The starting design was a 65-residue minibinder that laid two helices against a bacterial GNAT family N-acetyltransferase and extended a C-terminal tail along its surface. All structures and binding effects described here were computed, and none was measured.

Target sequence: MWSIKTFSELTTTELYAIYELRVKTFVVEQQRIYQEVDAIDLQAHHVFKIVDQQIVAYARIFKEADHVSFGRVVVAESQRGRHLGADLMRHILQVIEAHYGERPIQIEAQVPVQGFYQRFGFTTSGTPFLFNHTPHIKMIKPALAAEPQSKTTNQPSDQSAS

Starting binder sequence: EDAARRQVLRRIREVARELPPSGSEADKLRLLREVIRQHDALADRFGGPDAEEQRRPPRGKNDQF

Co-folded model of the target and the binder:
């Protein structure tokens, strides 16, 4: 079951499960030392899927001064990720369209996963840079509300019917 | 260093055990603040003052690919 919640809408149980997954993935497994939890969580939309009280996919979506972004993208190793990652992206884009549709989308992706985002219409911008010794690259996608046609999913006038 | 990172996870579990499942905004903020505190201590110990200063993506990472 997919959930989309603001911080206020999260239960304490859900917040714990989110933080457990994020800390386990990014702090423990990836050994990152950047700020894992910050005030963005208070303004973000949290997108996640729960199976047997475990979060198996997660992302947070938040606005910046001139764009919308998302991050903390996790797909549980036990879930194989391939279809679940695409489902997560579909939900992320739905949230962005509904709440941030006038904003271009900008993310900072790890270089090895840029191909995944390219399949969803993101393009690279600028040059790679290091963050925590890992190469990253900015990727952008035009504002969803400015889409003249079926850029994400096929559907518009036809989408509301499909 | 590895043990210190796992201590963050352990501390989150300890705080969460003391909170009701559908707790108040204050309960959630307590959990958020505790994780921030623990992570700041890690950053001070292993990241140094100038680690990642140039550009610190607030959104963080990424897929597990």
């Amino acid at each position: 079951m997919w959930s989309i919640k603001t911080f206020s809408e999260l239960t304490t149980t859900e917040l714990y499960a989110i933080y457990e997954l994020r800390v386990k993935t990014f702090v423990v497994e990836q050994q990152r030392i950047y700020q894992e939890v910050d005030a963005i969580d208070l303004q973000a939309h949290h997108v996640f899927k729960i199976v047997d009280q475990q979060i198996v996919a997660y992302a947070r979506i938040f606005k910046e001064a001139d764009h919308v972004s998302f991050g903390r993208v996790v797909v549980a190793e036990s879930q194989r990720g391939r279809h679940l990652g695409a489902d997560l992206m579909r939900h992320i884009l739905q949230v962005i369209e509904a709440h941030y549709g006038e904003r271009p989308i900008q993310i900072e992706a790890q270089v090895p996963v840029q191909g995944f985002y390219q399949r969803f219409g993101f393009t690279t911008s600028g040059t790679p840079f290091l963050f925590n010794h890992t190469p990253h690259i900015k990727m952008i996608k035009p504002a969803l509300a400015a889409e003249p046609q079926s850029k994400t999913t096929n559907q518009p006038s036809d989408q509301s019917a499909s | 260093e590895d043990a210190a990172r796992r201590q963050v996870l352990r501390r989150i579990r300890e705080v969460a055990r003391e909170l009701p499942p559908s707790g108040s905004e204050a309960d959630k903020l307590r959990l958020l603040r505790e994780v921030i505190r623990q992570h700041d201590a890690l950053a001070d110990r292993f990241g140094g003052p100038d680690a990642e200063e140039q550009r610190r993506p607030p959104r963080g990472k990424n897929d597990q690919f």

Helix 1 of the binder ran along the target helix bearing Tyr16, Glu20 and Val23, and the following loop met target Thr12 and Thr13. Helix 2 stretched from target Phe7 to the target loop spanning Ile33 to Val37, while the tail reached target Val113 and Phe116. Each variant was compared with the template, the best design up to that point.

The first variant, K61A/D63V/F65L, altered the tail. Lys61 had touched target Tyr34, Phe131 and His136, Asp63 had hydrogen-bonded to target Tyr117, and Phe65 had rested on target Val113 and Phe116. The set was predicted to be harmless but offered no gain, so it was not kept. Ala61 formed a backbone hydrogen bond with target Glu108, while Val63 and Leu65 retained some nonpolar contacts, suggesting an adaptable tail.

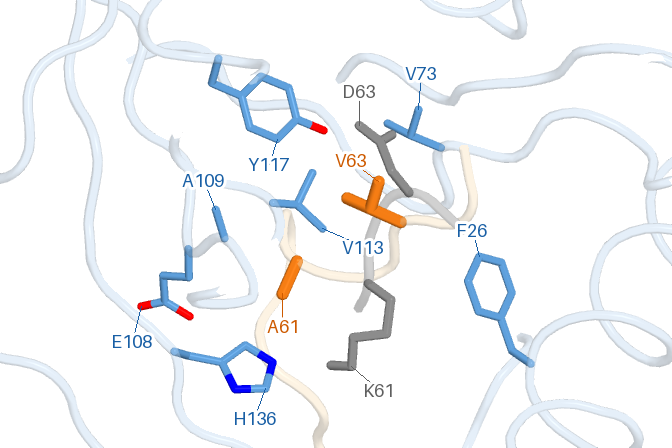
K61A and D63V near target Val73, Glu108 and Tyr117, with old side chains gray, new ones orange and target residues blue. The close-ups each come from a single predicted structure, whose polar contacts are dashed; only those that persist from model to model count as bonds in the text.

Q54L replaced a helix 3 glutamine that had no lasting contact with the target. This swap was predicted to be helpful, and the variant became the template. Leu54 lay against target Ile33 and Tyr34 and formed a backbone hydrogen bond with target Gln35. Covering these hydrophobic side chains probably secured helix 3 to the target loop.

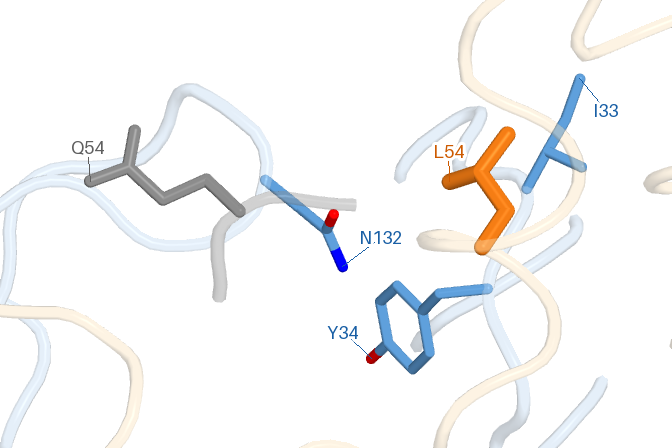
Q54L beside target Ile33, Tyr34 and Asn132, with the old binder laid onto the new pose.

In P20S/R56P, the backbone of Pro20 had hydrogen-bonded to target Thr12, and Arg56 had grazed target Gln35. The pair was predicted to be very harmful, leaving no reliable binding arrangement. Proline restricts the backbone, so removing one or adding another could have reshaped either binder loop.

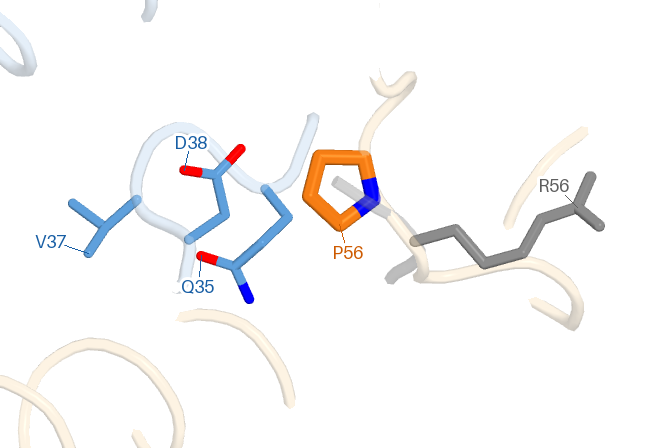
R56P near target Gln35, Val37 and Asp38, with the variant laid onto the template's pose.

R59N changed a tail arginine that lacked a consistent partner in the template. The prediction was neutral, and the template stood. The Asn59 backbone bonded to target Arg72 and the tail's tip gained contacts, apparently without net benefit.

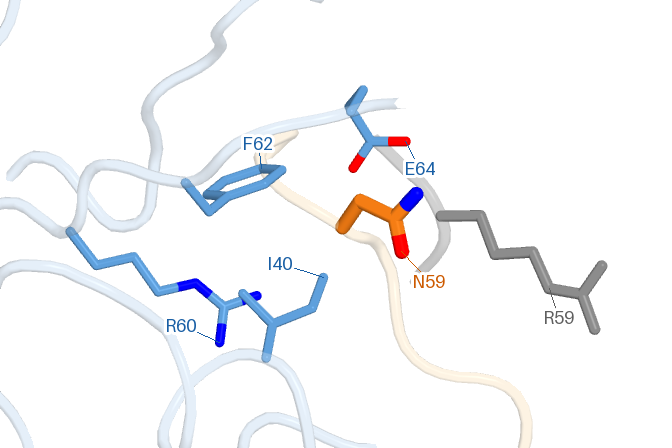
R59N with target Ile40, Arg60, Phe62 and Glu64.

On helix 2, L29I exchanged a leucine touching target Phe7 and Leu42 for its isomer. It was predicted to be harmless and was not adopted. Ile29 kept only the Phe7 contact, which suggested that reaching target Leu42 from here was dispensable.

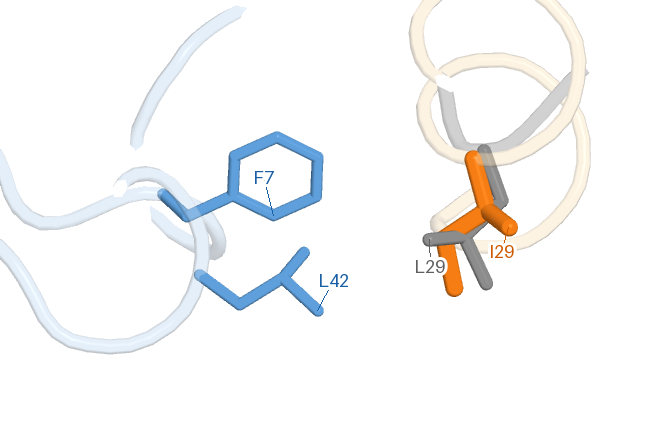
L29I next to target Phe7 and Leu42.

L19Q/I36L altered Leu19, which had leaned on target Thr12, and Ile36, which had contacted target Gln35 and Val37. Together the swaps were predicted to be harmful. Gln19 shifted to target Tyr16, while Leu36 lost target Val37 and the backbone bond to target Gln35. Either the added polarity at 19 or the altered branching at 36 could have been responsible.

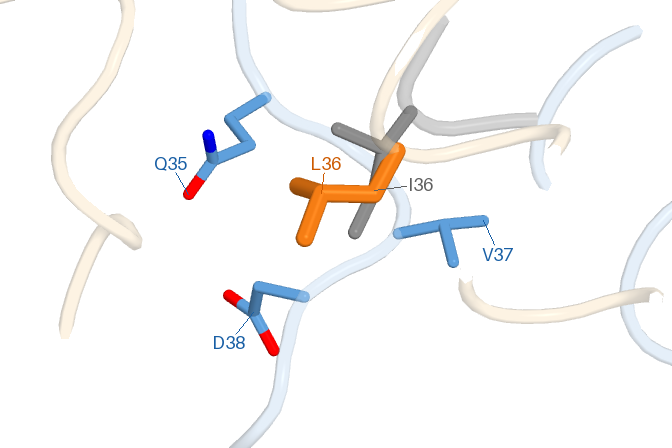
I36L with target Gln35, Val37 and Asp38.

Next came K28Q/I36G/G60A. Lys28 had hydrogen-bonded to the backbone of target Phe7, Ser8 and Leu10, Ile36 had covered target Val37, and Gly60 had skimmed target Glu108. The predicted effect was severely harmful, and the binder could not be placed with confidence. Glutamine lacks the positive charge that suits clustered backbone carbonyls, and glycine both removes packing and destabilizes helices, but no single cause was isolated.

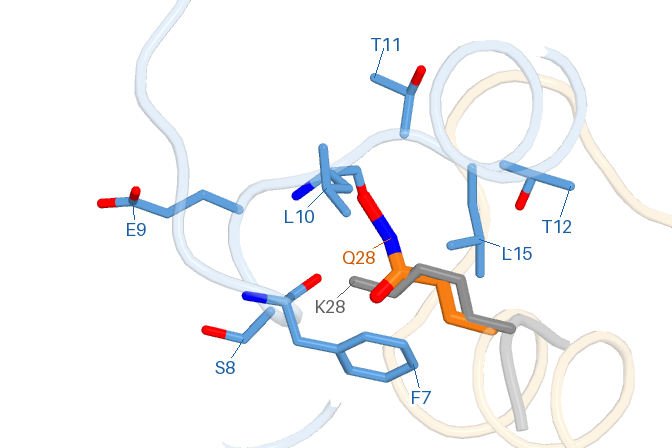
K28Q among target Phe7, Ser8, Leu10 and Leu15.

L9M/A16E/G60N changed Leu9, which had nestled among target Glu20, Val23, Lys24 and Val28, along with Ala16 against target Tyr16 and Gly60 near target Glu108. This variant was predicted to be harmful. Asn60 gained a hydrogen bond to target Ser69 and Glu16 still met the tyrosine, but Met9 lost target Val28, and binder Val8 and Ile12 left target Val23. Helix 1 may have been seated less snugly.

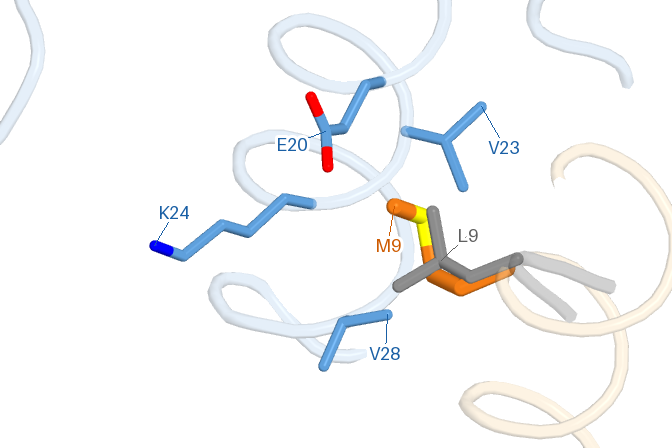
L9M amid target Glu20, Val23, Lys24 and Val28.

L19K replaced only the loop leucine that rested on target Thr12. The swap was predicted to be harmful. Lys19 found no stable partner, and binder Pro21 lost its backbone bond to that threonine. As glutamine had also given up the Thr12 contact, a nonpolar side chain here probably helped position the loop.

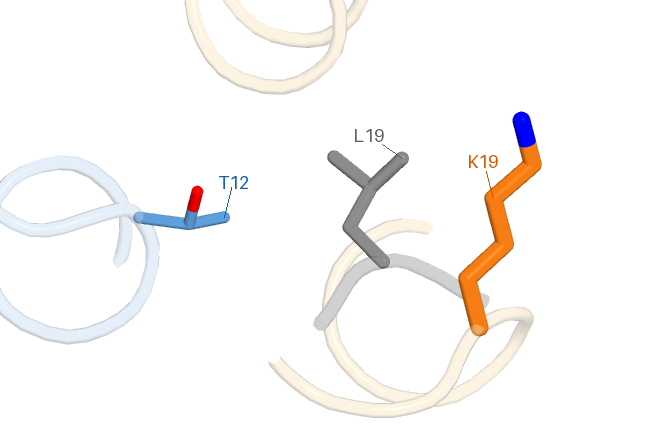
L19K beside target Thr12.

In R13E/V35A, Arg13 had formed a hydrogen bond with target Tyr16 and a salt bridge with target Glu20, while Val35 had touched target Tyr19 and Val37. Predicted to be helpful, both swaps entered the template. Glu13 stayed against target Tyr16 without either polar bond, Ala35 kept target Val37, and binder Ile36 and His39 gained contacts with target Asp38 and Val37, respectively. The smaller alanine may have let helix 2 settle, although the contacts did not clearly explain the gain.

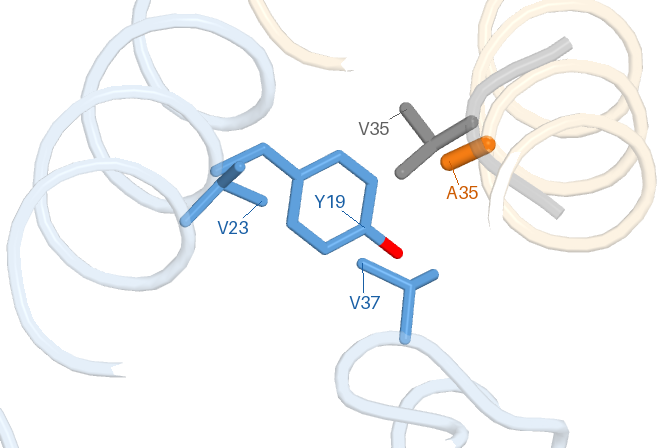
V35A facing target Tyr19, Val23 and Val37.

E13P/F65L removed Glu13 from target Tyr16 and Phe65 from a site formed by target Val75, Gly85, Val113 and Phe116. The combination was predicted to be very harmful and yielded no dependable complex. Proline, which cannot donate a helical backbone hydrogen bond, was the likelier cause, since F65L had been tolerated in the first variant.

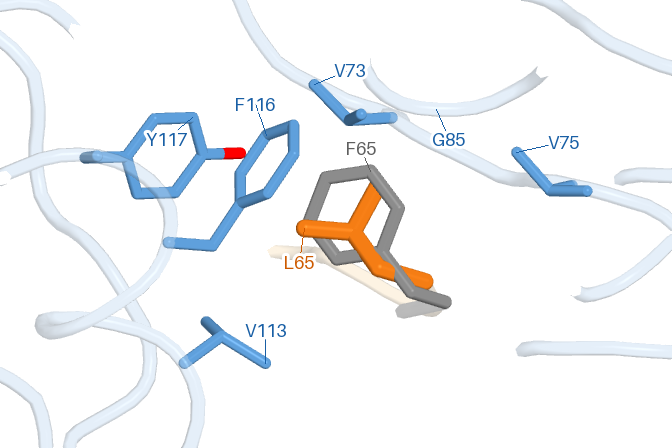
F65L among target Val75, Gly85, Val113 and Phe116.

P20S/D63V changed Pro20, whose backbone bonded to target Thr12, and Asp63, which contacted target Val73 and bonded to target Tyr117. A strongly harmful effect was predicted, with the binder's position left uncertain. Both variants carrying P20S had fared this way, whereas D63V had once been tolerated. This implicated the loss of loop rigidity at Pro20, though that swap was never tested alone.

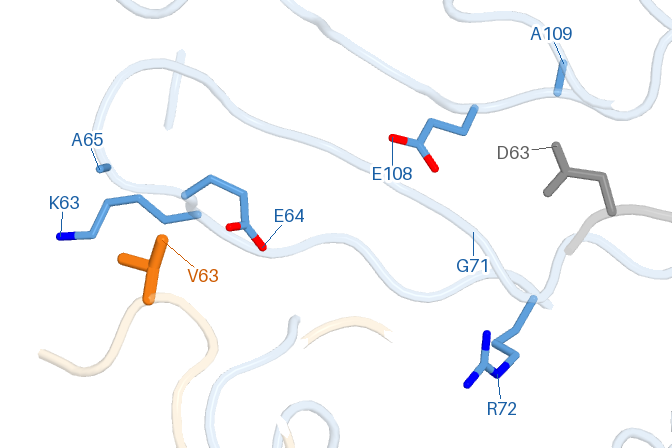
D63V near target Gly71, Arg72 and Glu108, with the variant laid onto the template's pose.

In S22T/E25N/L32Y, Ser22 had brushed target Thr11 and Thr12, Glu25 had touched target Phe7, and Leu32 had lain against target Phe7 and Leu42. The three swaps were predicted to be helpful as a set and were carried forward. Thr22 remained peripheral, and Asn25 moved to target Ser8. Tyr32 spread across target Val37, Asp38, Ala39 and Leu42 and hydrogen-bonded to the Ala39 backbone. A broad ring with a polar tip seemed well matched to this partly polar surface.

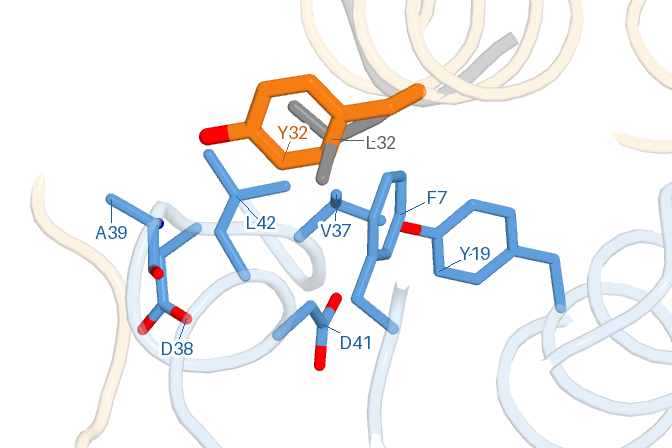
L32Y with target Phe7, Val37, Asp38, Ala39 and Leu42.

Y32L then restored the leucine alone, removing the ring that spanned target Val37 to Ala39. The reversal was predicted to be very harmful, and no trustworthy placement emerged. This isolated the tyrosine as important alongside binder Thr22 and Asn25. Leucine had served in earlier templates, so the dependence probably reflected those neighboring swaps.

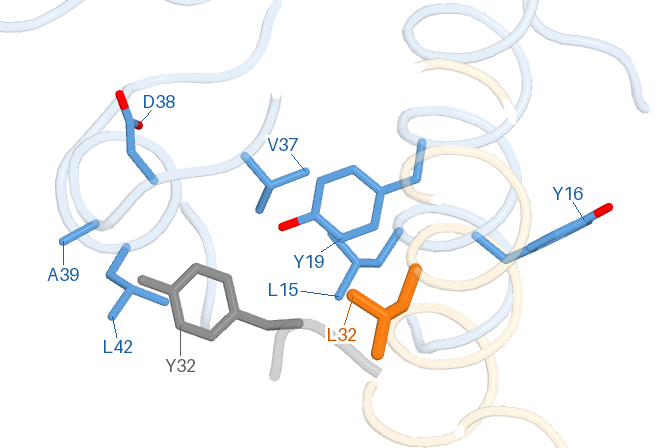
Y32L near target Tyr19, Val37, Ala39 and Leu42, with the variant laid onto the template's pose.

I36A shortened the isoleucine that covered target Val37 and made a backbone bond to target Gln35. On its own, it was predicted to be highly harmful. Ala36 scarcely reached either residue. Taken with the leucine and glycine variants, this suggested that isoleucine's bulk, and perhaps its shape, held helix 2 against the target loop.

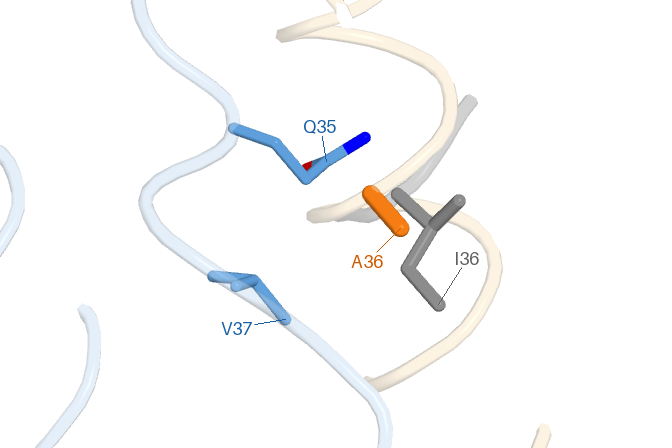
I36A opposite target Gln35 and Val37.

Farther along helix 2, A43I enlarged an alanine that had only glancing contact with target Ile33. The swap was predicted to be helpful and joined the template. Ile43 reached target Tyr34 and Gln35, while binder Glu53 and Leu54 both gained contact with target Asn132. The larger hydrophobic side chain likely filled spare room beside the target loop.

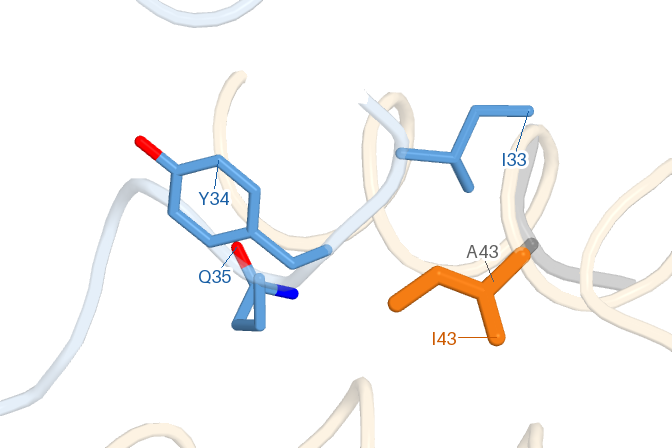
A43I alongside target Ile33, Tyr34 and Gln35.

E1D shortened the N-terminal glutamate, which had touched target Ile33. It was predicted to be harmless, leaving the template unchanged. Asp1 made no persistent contact, and binder Arg5 lost its bonds to the backbone of target Gln31 and Arg32, so these interactions probably contributed little.

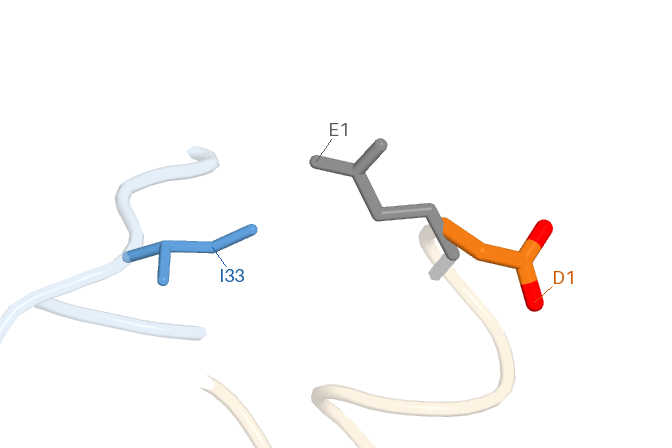
E1D near target Ile33.

E13Y/A35S changed Glu13, against target Tyr16, and Ala35, against target Tyr19 and Val37. No appreciable change was predicted, and the pair was not retained. Both new residues kept the same partners. Serine was presumably small enough to fit, while position 13 appeared to accept quite different side chains.

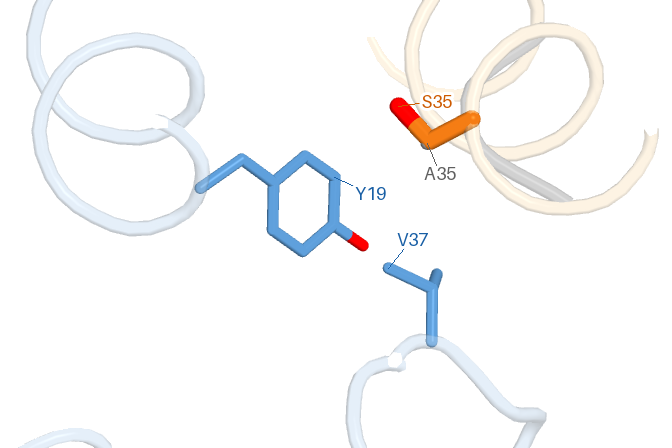
A35S facing target Tyr19 and Val37.

The best design overall carried Q54L, R13E/V35A, S22T/E25N/L32Y and A43I. It had a confidently modeled interface and was predicted to bind far better than the starting design.

Final binder sequence: EDAARRQVLRRIEEVARELPPTGSNADKLRLYREAIRQHDALIDRFGGPDAEELRRPPRGKNDQF

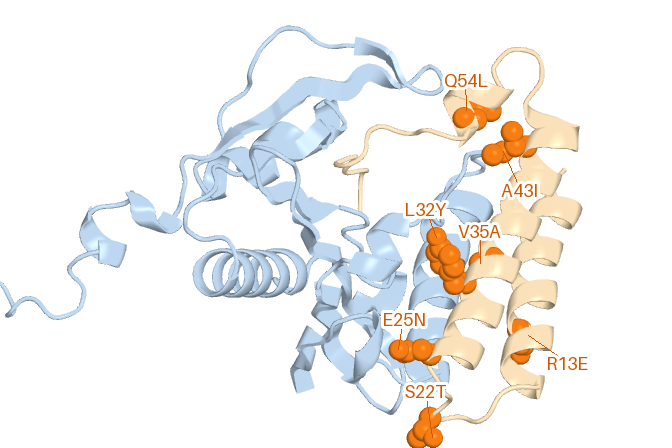
The whole final complex, with the target pale blue, the binder pale orange and side chains that differ from the start as orange spheres.

The predictions chiefly favored hydrophobic coverage of the target loop from Ile33 to Val37, supplied by binder Ile36, Ile43 and Leu54. In the final setting they also favored a tyrosine at binder position 32, able to cover the adjoining surface and bond to the backbone of target Ala39. Near target Thr12, nonpolar Leu19 was preferred on the binder. Support for a rigid Pro20, a backbone-binding Lys28 and a small residue at 35 came only from combined swaps. Binder positions 1, 13 and 29 and several tail positions tolerated some change. The predictions argued against shrinking Ile36 or placing a polar or charged residue at 19 and, less directly, against removing Pro20 or introducing proline or glycine into the contacting helices.